# Shaping a nanobody against a molybdopterin synthase sulfur carrier subunit

A surface of arginines, lysine and acidic residues around an exposed methionine poses a chemical problem: a binder must cover the nonpolar side chain while compensating nearby polar groups for the water they lose. The molybdopterin synthase sulfur carrier subunit from Synergistota presents such a site.

Target sequence: MIKVLFFASIRERTMEKETEVEGAPATMEALLRLLCTRYGPDFEAEVFDGGSLSSRLIILVNGRHIAHTGGPGTPLRDGDTVAVFPLIGGG

Starting nanobody (VHH): QLQLVESGGGLVQAGGSMRLSCAASGFSDDYIIGWHRQAPGKQRELVAKIEGSSTYYDDSVKGRFTISRDNTKNTVYLQMNSLKVEDTAVYYCAALKRGDEDGEFYWGQGTQVTVSS

Backbone model:
């Protein structure tokens, strides 16, 4: 079971604050593709840009940014917590 | 404060139809409205969503359920056709105001849908 938390404008795509995913997807990209089937093309457009992970997202696994854990290839384990939120630019 | 009231649930035989209503004190165009359901022993899941003219449906209900919005009545509907026993759940209406970074969801109290074989 992987817990996924959604923040800010991501909640507009999912209409919920969190979900749980069974089946232990092996990587971050596999998890995100599963979520795209769950939440539809508007979510997919938020997460992927031209088939690649959007640079407008921040994704953490157990509090660590995936840029430090393998990017889209970041391995996932049962019991992991994933947080997804938009990159907020300078204001 | 937005208040949501669901209605229209009840008992229906498999293959039947039912329409759920979600009435609100006021929907502006800023709100995204979703229908969720929670079956016994399962997590609550998004069934359908309407944002402006855009709609989304979970694969398990595509072609059978239709979400629609009537802003003149401040009401969102979920038309459910070809109902299956697996559709048995408490159905919840949820609303989220677009652009509100710290916005919370508004939820109705839920309406029970029971599909018998």
């Amino acid at each position: 079971m992987i817990k996924v938390l959604f923040f800010a404008s991501i909640r507009e795509r999912t209409m919920e604050k969190e979900t749980e995913v069974e089946g232990a997807p092996a990587t971050m990209e596999a998890l995100l593709r599963l979520l795209c089937t769950r939440y539809g093309p508007d979510f997919e457009a938020e997460v992927f840009d031209g088939g690649s992970l959007s640079s407008r997202l921040i994704i953490l696994v157990n509090g660590r940014h995936i840029a430090h854990t393998g990017g889209p290839g970041t391995p996932l384990r049962d019991g992991d917590t994933v947080a997804v939120f938009p990159l907020i630019g300078g204001g | 404060q937005l208040q949501l009231v669901e209605s229209g649930g009840g008992l229906v035989q498999a293959g039947g139809s039912m329409r759920l209503s979600c009435a609100a004190s006021g929907f502006s165009d800023d709100y995204i409205i979703g229908w969720h359901r929670q079956a016994p022993g399962k997590q609550r899941e998004l069934v359908a969503k309407i944002e402006g003219s855009s709609t989304y449906y979970d694969d398990s209900v595509k072609g059978r359920f239709t979400i629609s919005r009537d802003n003149t009545k401040n009401t969102v509907y979920l038309q459910m056709n070809s109902l299956k026993v697996e559709d048995t759940a408490v159905y919840y209406c949820a609303a989220l105001k677009r652009g509100d970074e710290d916005g919370e969801f508004y939820w109705g109290q839920g309406t029970q849908v029971t599909v018998s074989s």

Numbering is sequential along each chain and follows no antibody scheme. All structures and changes in binding are computed, and none is confirmed by measurement.

Initially, nanobody Ile32, His36, Leu46, Lys49, Leu96 and Phe105 surround target Met15, while nanobody Glu51 forms a salt bridge with target Arg13. Each design is made from, and compared with, the best design so far. Mutations always refer to the nanobody.

## Gly103→Trp

Gly103→Trp, in CDR3, is predicted to diminish binding greatly and is discarded. Glycine only grazes target Arg11. The indole may be hard to accommodate here, but the variant has no reliable pose to show this.

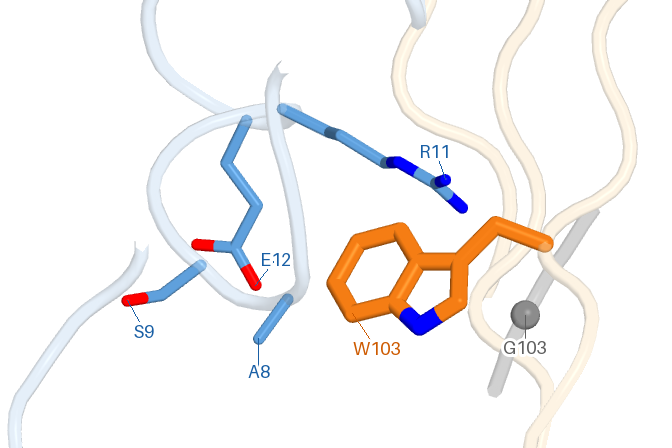
Gly103→Trp near target Ala8, Ser9, Arg11 and Glu12, with the old side chain gray, the new one orange and target residues blue. Here and below, any dashes link polar atoms that lie close in one sampled model; the description keeps to bonds found in a majority of the models.

## Phe105→Val

With Phe105→Val in CDR3, predicted affinity is higher, and the mutation is kept. Valine retains phenylalanine's contacts with target Glu16 and Lys17 but covers less of Arg11 and Met15. Nanobody His36 and Gly103 gain hydrogen bonds to target Thr14 and Arg11 respectively, and nanobody Trp107 meets target Glu16. The smaller side chain may let its neighbors settle closer.

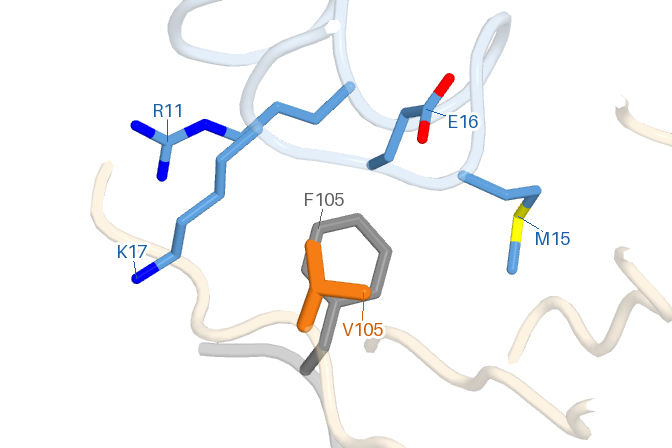
Phe105→Val beside target Arg11, Met15, Glu16 and Lys17.

## Ile32→Gln + Val105→Asp

This design is predicted to bind far more weakly and is dropped. In CDR1, Ile32 lies against target Glu12 and Met15, while Val105 rests on target Glu16 and Lys17. The variant cannot be placed confidently; added polarity beside the methionine or repulsion between carboxylates could be responsible.

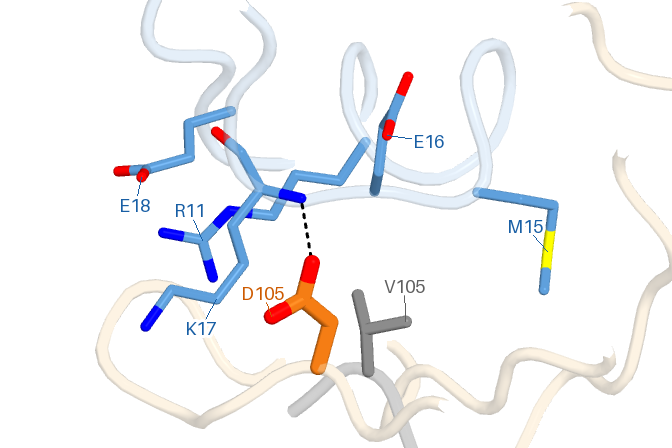
Val105→Asp with target Arg11 and Met15 to Glu18.

## Ile33→Met

Ile33→Met in CDR1 leaves predicted affinity essentially unchanged and is not adopted. Both side chains merely brush target Met15, suggesting a peripheral position.

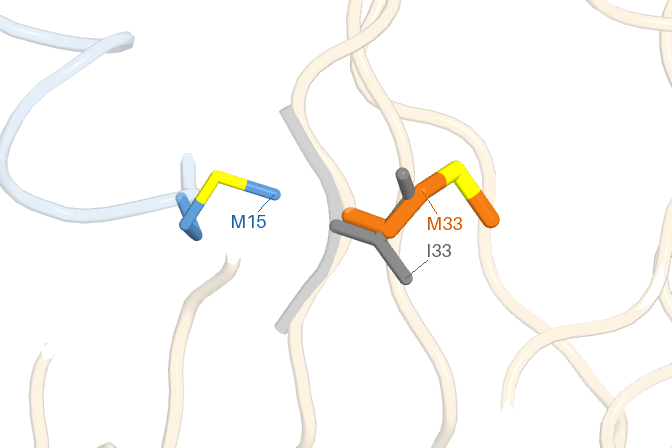
Ile33→Met and target Met15.

## Lys49→Asp + Gly103→Gln

Predicted affinity is much lower for this pair, which is set aside without a credible pose. In CDR2, Lys49 lies along target Met15 and hydrogen-bonds to the Glu12 backbone, despite the nearby positive Arg13. Aspartate lacks both that reach and the donor group, although the change at Gly103, whose backbone bonds to target Arg11, may also contribute.

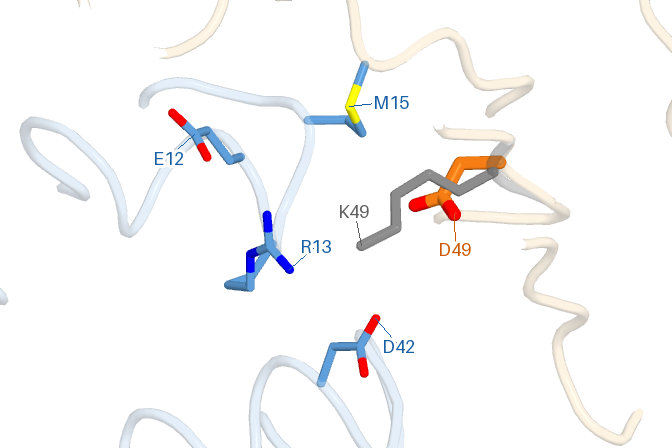
Lys49→Asp overlaid on the earlier pose, with target Glu12, Arg13, Met15 and Asp42.

## Ala94→Phe + Leu96→Met

These CDR3 mutations are predicted to diminish binding sharply, and neither is kept. Ala94 scarcely reaches target Met15, whereas Leu96 contacts target Arg11, Glu12 and Met15. Crowding around the methionine is plausible, but no dependable structure supports it.

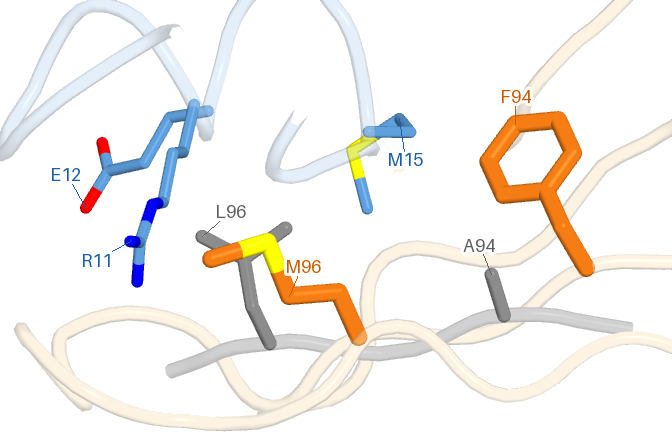
Ala94→Phe + Leu96→Met facing target Arg11, Glu12 and Met15.

## Glu51→Val + Glu101→Leu

The design with both glutamates replaced is predicted to bind more weakly and is abandoned. In CDR2, Val51 forfeits the salt bridge to target Arg13, while in CDR3, Leu101 turns a glancing contact with target Ala8 into packing. Nanobody Tyr56 shifts from target Tyr39, Gly40 and Pro41 to Asp42. The losses apparently outweigh the gains, which include a salt bridge from nanobody Lys49 to target Asp42 and a backbone hydrogen bond from nanobody Leu46 to target Arg38.

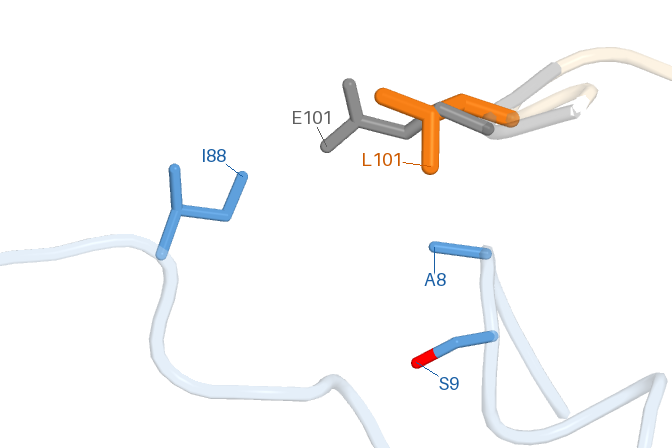
Glu101→Leu near target Ala8, Ser9 and Ile88.

## Leu96→Tyr + Arg98→Met

This CDR3 pair is far inferior by the score and is discarded. Both original residues lean on target Glu12. A bulky ring or the loss of positive charge near that glutamate might be costly, but the new contacts are uncertain.

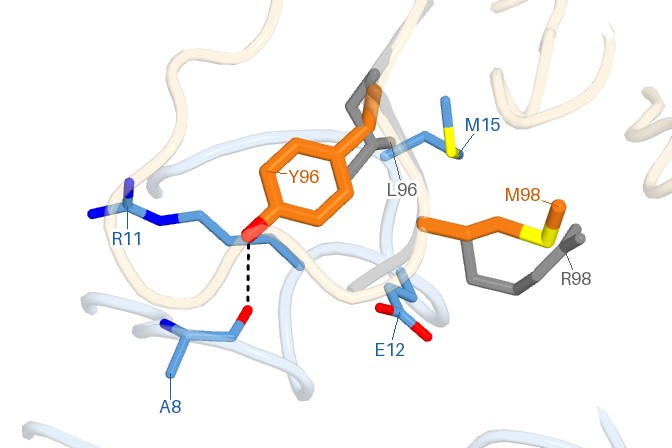
Leu96→Tyr + Arg98→Met with target Ala8, Arg11, Glu12 and Met15.

## Ile33→Val + Leu96→Gly

Predicted binding is about the same after both truncations, so the best design so far stands. Position 33 loses its marginal touch on target Met15, and Gly96 gives up leucine's packing. Nanobody Lys49 gains a hydrogen bond to the target Arg13 backbone, and nanobody Val105 trades target Glu16 for Arg11. These adjustments may offset the missing leucine.

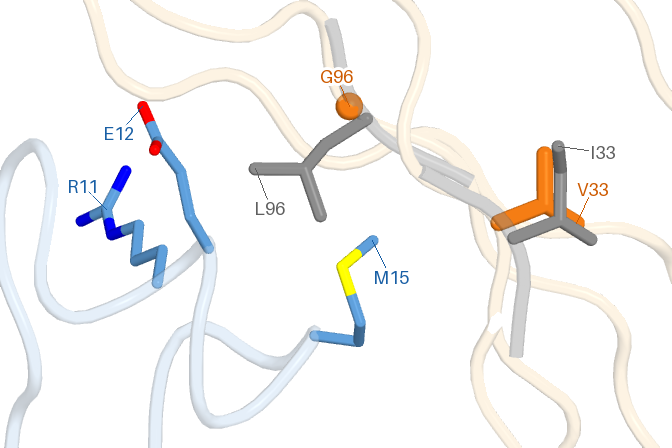
Ile33→Val + Leu96→Gly beside target Arg11, Glu12 and Met15.

## Tyr56→Arg + Leu96→Pro

Together these mutations give much lower predicted affinity and are rejected. In CDR2, Tyr56 covers target Tyr39, Gly40 and Pro41. Arginine may replace that ring poorly, or proline may distort CDR3 where leucine meets target Met15; no trustworthy pose distinguishes these possibilities.

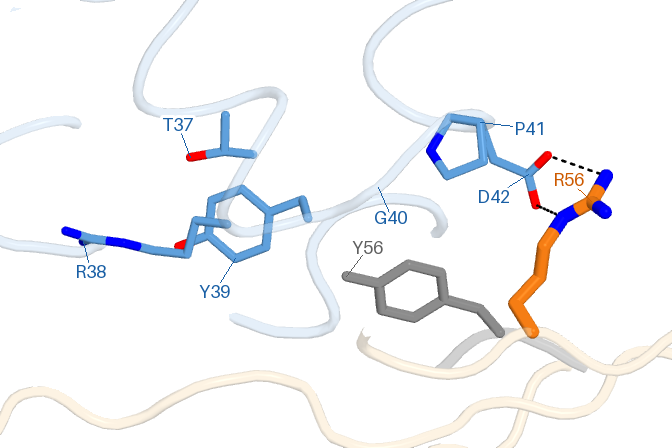
Tyr56→Arg along target Thr37 to Asp42.

## Gly34→Tyr + Gly103→Asp

Replacing both glycines is predicted to diminish binding severely, so both stay. Gly34 in CDR1 sits at the edge of target Met15, and the Gly103 backbone bonds to target Arg11. Tyrosine may lack room, or aspartate may disturb the loop, but the variant's placement is unresolved.

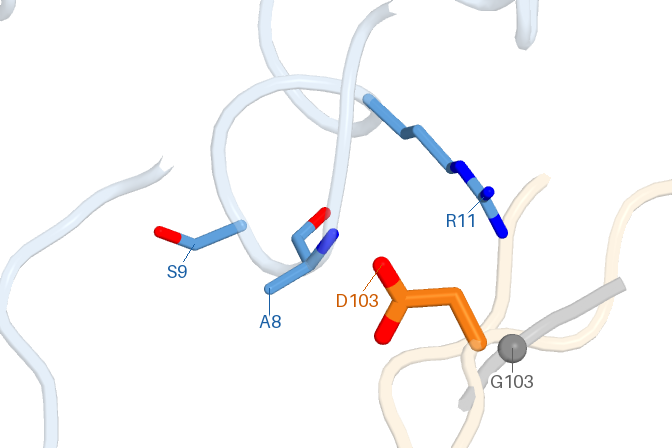
Gly103→Asp superimposed on the earlier pose, with target Ala8, Ser9 and Arg11.

## Gly103→Phe

Gly103→Phe is predicted to boost binding and joins Val105 in the best design so far. The backbone hydrogen bond to target Arg11 persists, and the ring adds packing on Ala8 and Ser9, whose small side chains probably leave it room. Tryptophan is larger and was tried alongside Phe105, so either size or context could explain the contrast.

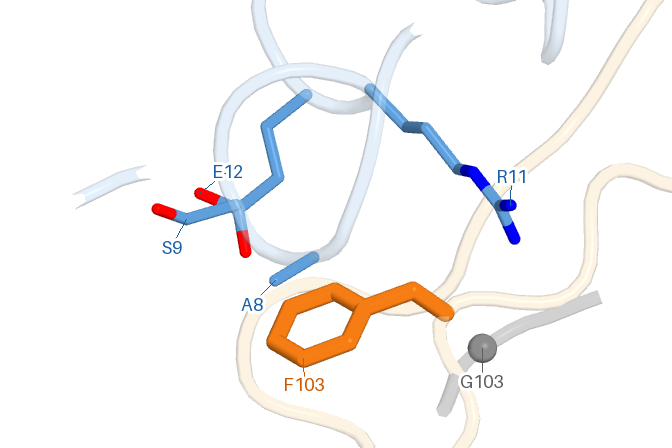
Gly103→Phe near target Ala8, Ser9, Arg11 and Glu12.

## Asp102→Tyr + Phe103→Leu

With these adjacent CDR3 mutations, the nanobody is predicted to bind far more weakly, and they are dropped. Asp102 hardly contacts target Arg11, while Phe103 covers target Ala8 and Ser9. Without a reliable model of the variant, the contacts do not explain so large a loss.

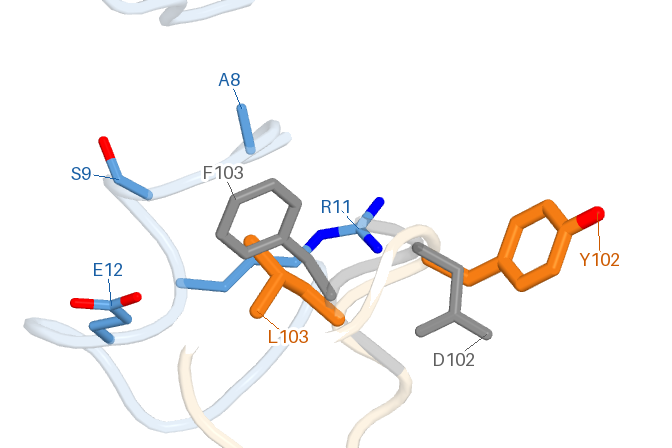
Asp102→Tyr + Phe103→Leu with target Ala8, Ser9, Arg11 and Glu12.

## Asp58→Asn + Ala94→Val

This design is predicted to bind more tightly, and both mutations are carried forward. In CDR2, Asp58 only skims target Thr37, whereas Asn58 hydrogen-bonds to the backbone of target Thr37 and Arg38; an amide can donate to carbonyls as a carboxylate cannot. Val94 packs against target Met15, which alanine hardly reaches. Framework Glu45 and Leu46 also engage target Arg38, while nanobody Tyr56 leaves target Tyr39 and Gly40. Either mutation, or both, may account for the gain.

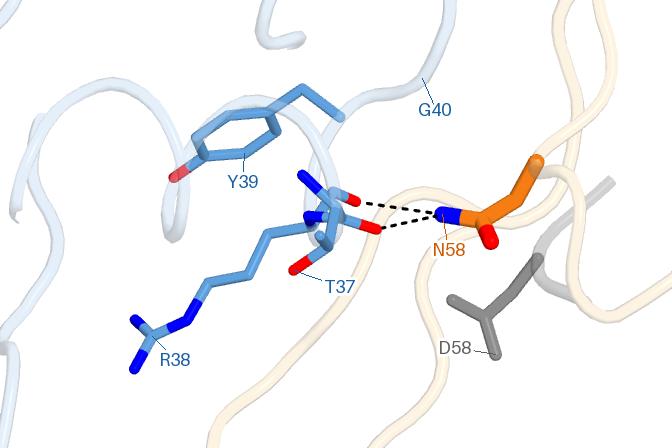
Asp58→Asn beside target Thr37, Arg38, Tyr39 and Gly40.

## Tyr56→His + Phe103→Gly

This combination is superior by the score and becomes the best design so far. Histidine preserves tyrosine's contact with target Asp42. Restoring glycine removes the packing on target Ala8 and Ser9 and the bond to Arg11, but nanobody Glu101 now meets target Ala8, and the nanobody Gly99 backbone bonds to target Glu12. Histidine may suit its acidic neighbor, or CDR3 may rearrange favorably; the effects are not separated.

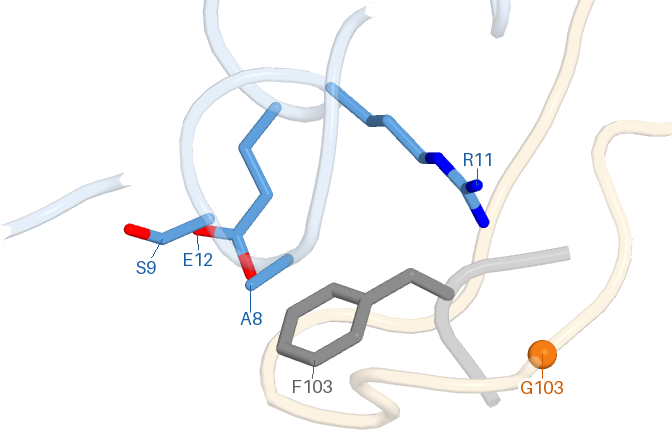
Phe103→Gly near target Ala8, Ser9, Arg11 and Glu12.

## Leu96→His + Gly103→Gln

Predicted affinity is lower with this pair, which is not retained. Like leucine, His96 contacts target Arg11, Glu12 and Met15, and Gln103 regains the backbone bond to target Arg11. The contacts therefore do not explain the decline, though burying a polar imidazole could carry a cost.

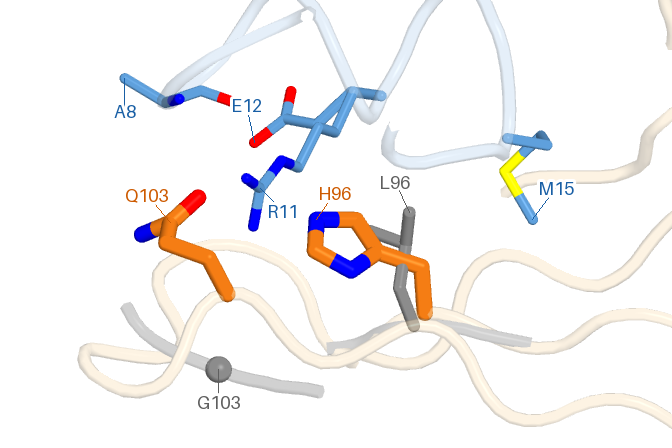
Leu96→His + Gly103→Gln with target Ala8, Arg11, Glu12 and Met15.

## Tyr56→His + Asp58→Asn + Ala94→Val + Phe105→Val

The best design overall carries these four mutations. It has a confidently modelled interface and is predicted to bind far more tightly than the starting nanobody.

Final sequence: QLQLVESGGGLVQAGGSMRLSCAASGFSDDYIIGWHRQAPGKQRELVAKIEGSSTHYNDSVKGRFTISRDNTKNTVYLQMNSLKVEDTAVYYCVALKRGDEDGEVYWGQGTQVTVSS

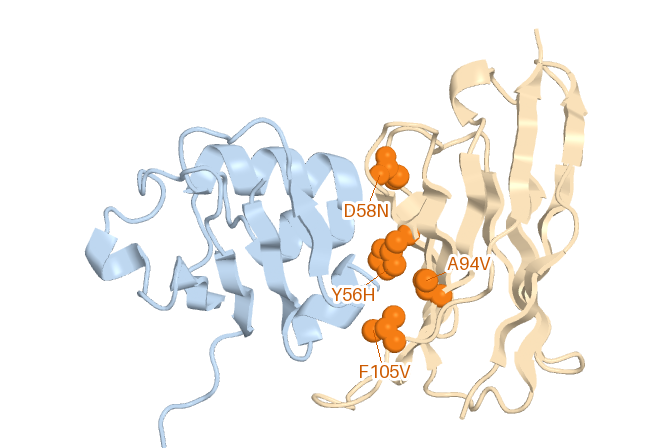
The whole final complex, with the target pale blue, the nanobody pale orange and side chains that differ from the start as orange spheres.

## What the target asks of a binder

The predictions favor moderately sized aliphatic side chains around target Met15, supplied by nanobody Ile32, Leu46, Val94 and Leu96, although glycine at 96 is tolerated alongside Val33. At nanobody position 105, valine is preferred to phenylalanine.

Around this center, they favor hydrogen bonds to the target's backbone from nanobody His36, Leu46, Lys49 and Asn58. Complementary charges complete the interface, with nanobody Arg44 and Lys49 pairing with target Glu16 and Asp42 respectively, and nanobody His56 also resting on that aspartate. Nanobody position 103 accepts glycine or phenylalanine, depending on context.

The predictions disfavor tryptophan at 103 in the starting nanobody. They also caution against polar replacements at 32 and 105, aromatic rings at 34, 94 and 96, proline at 96 and charge reversal at 49, though each of these was tried only alongside another mutation.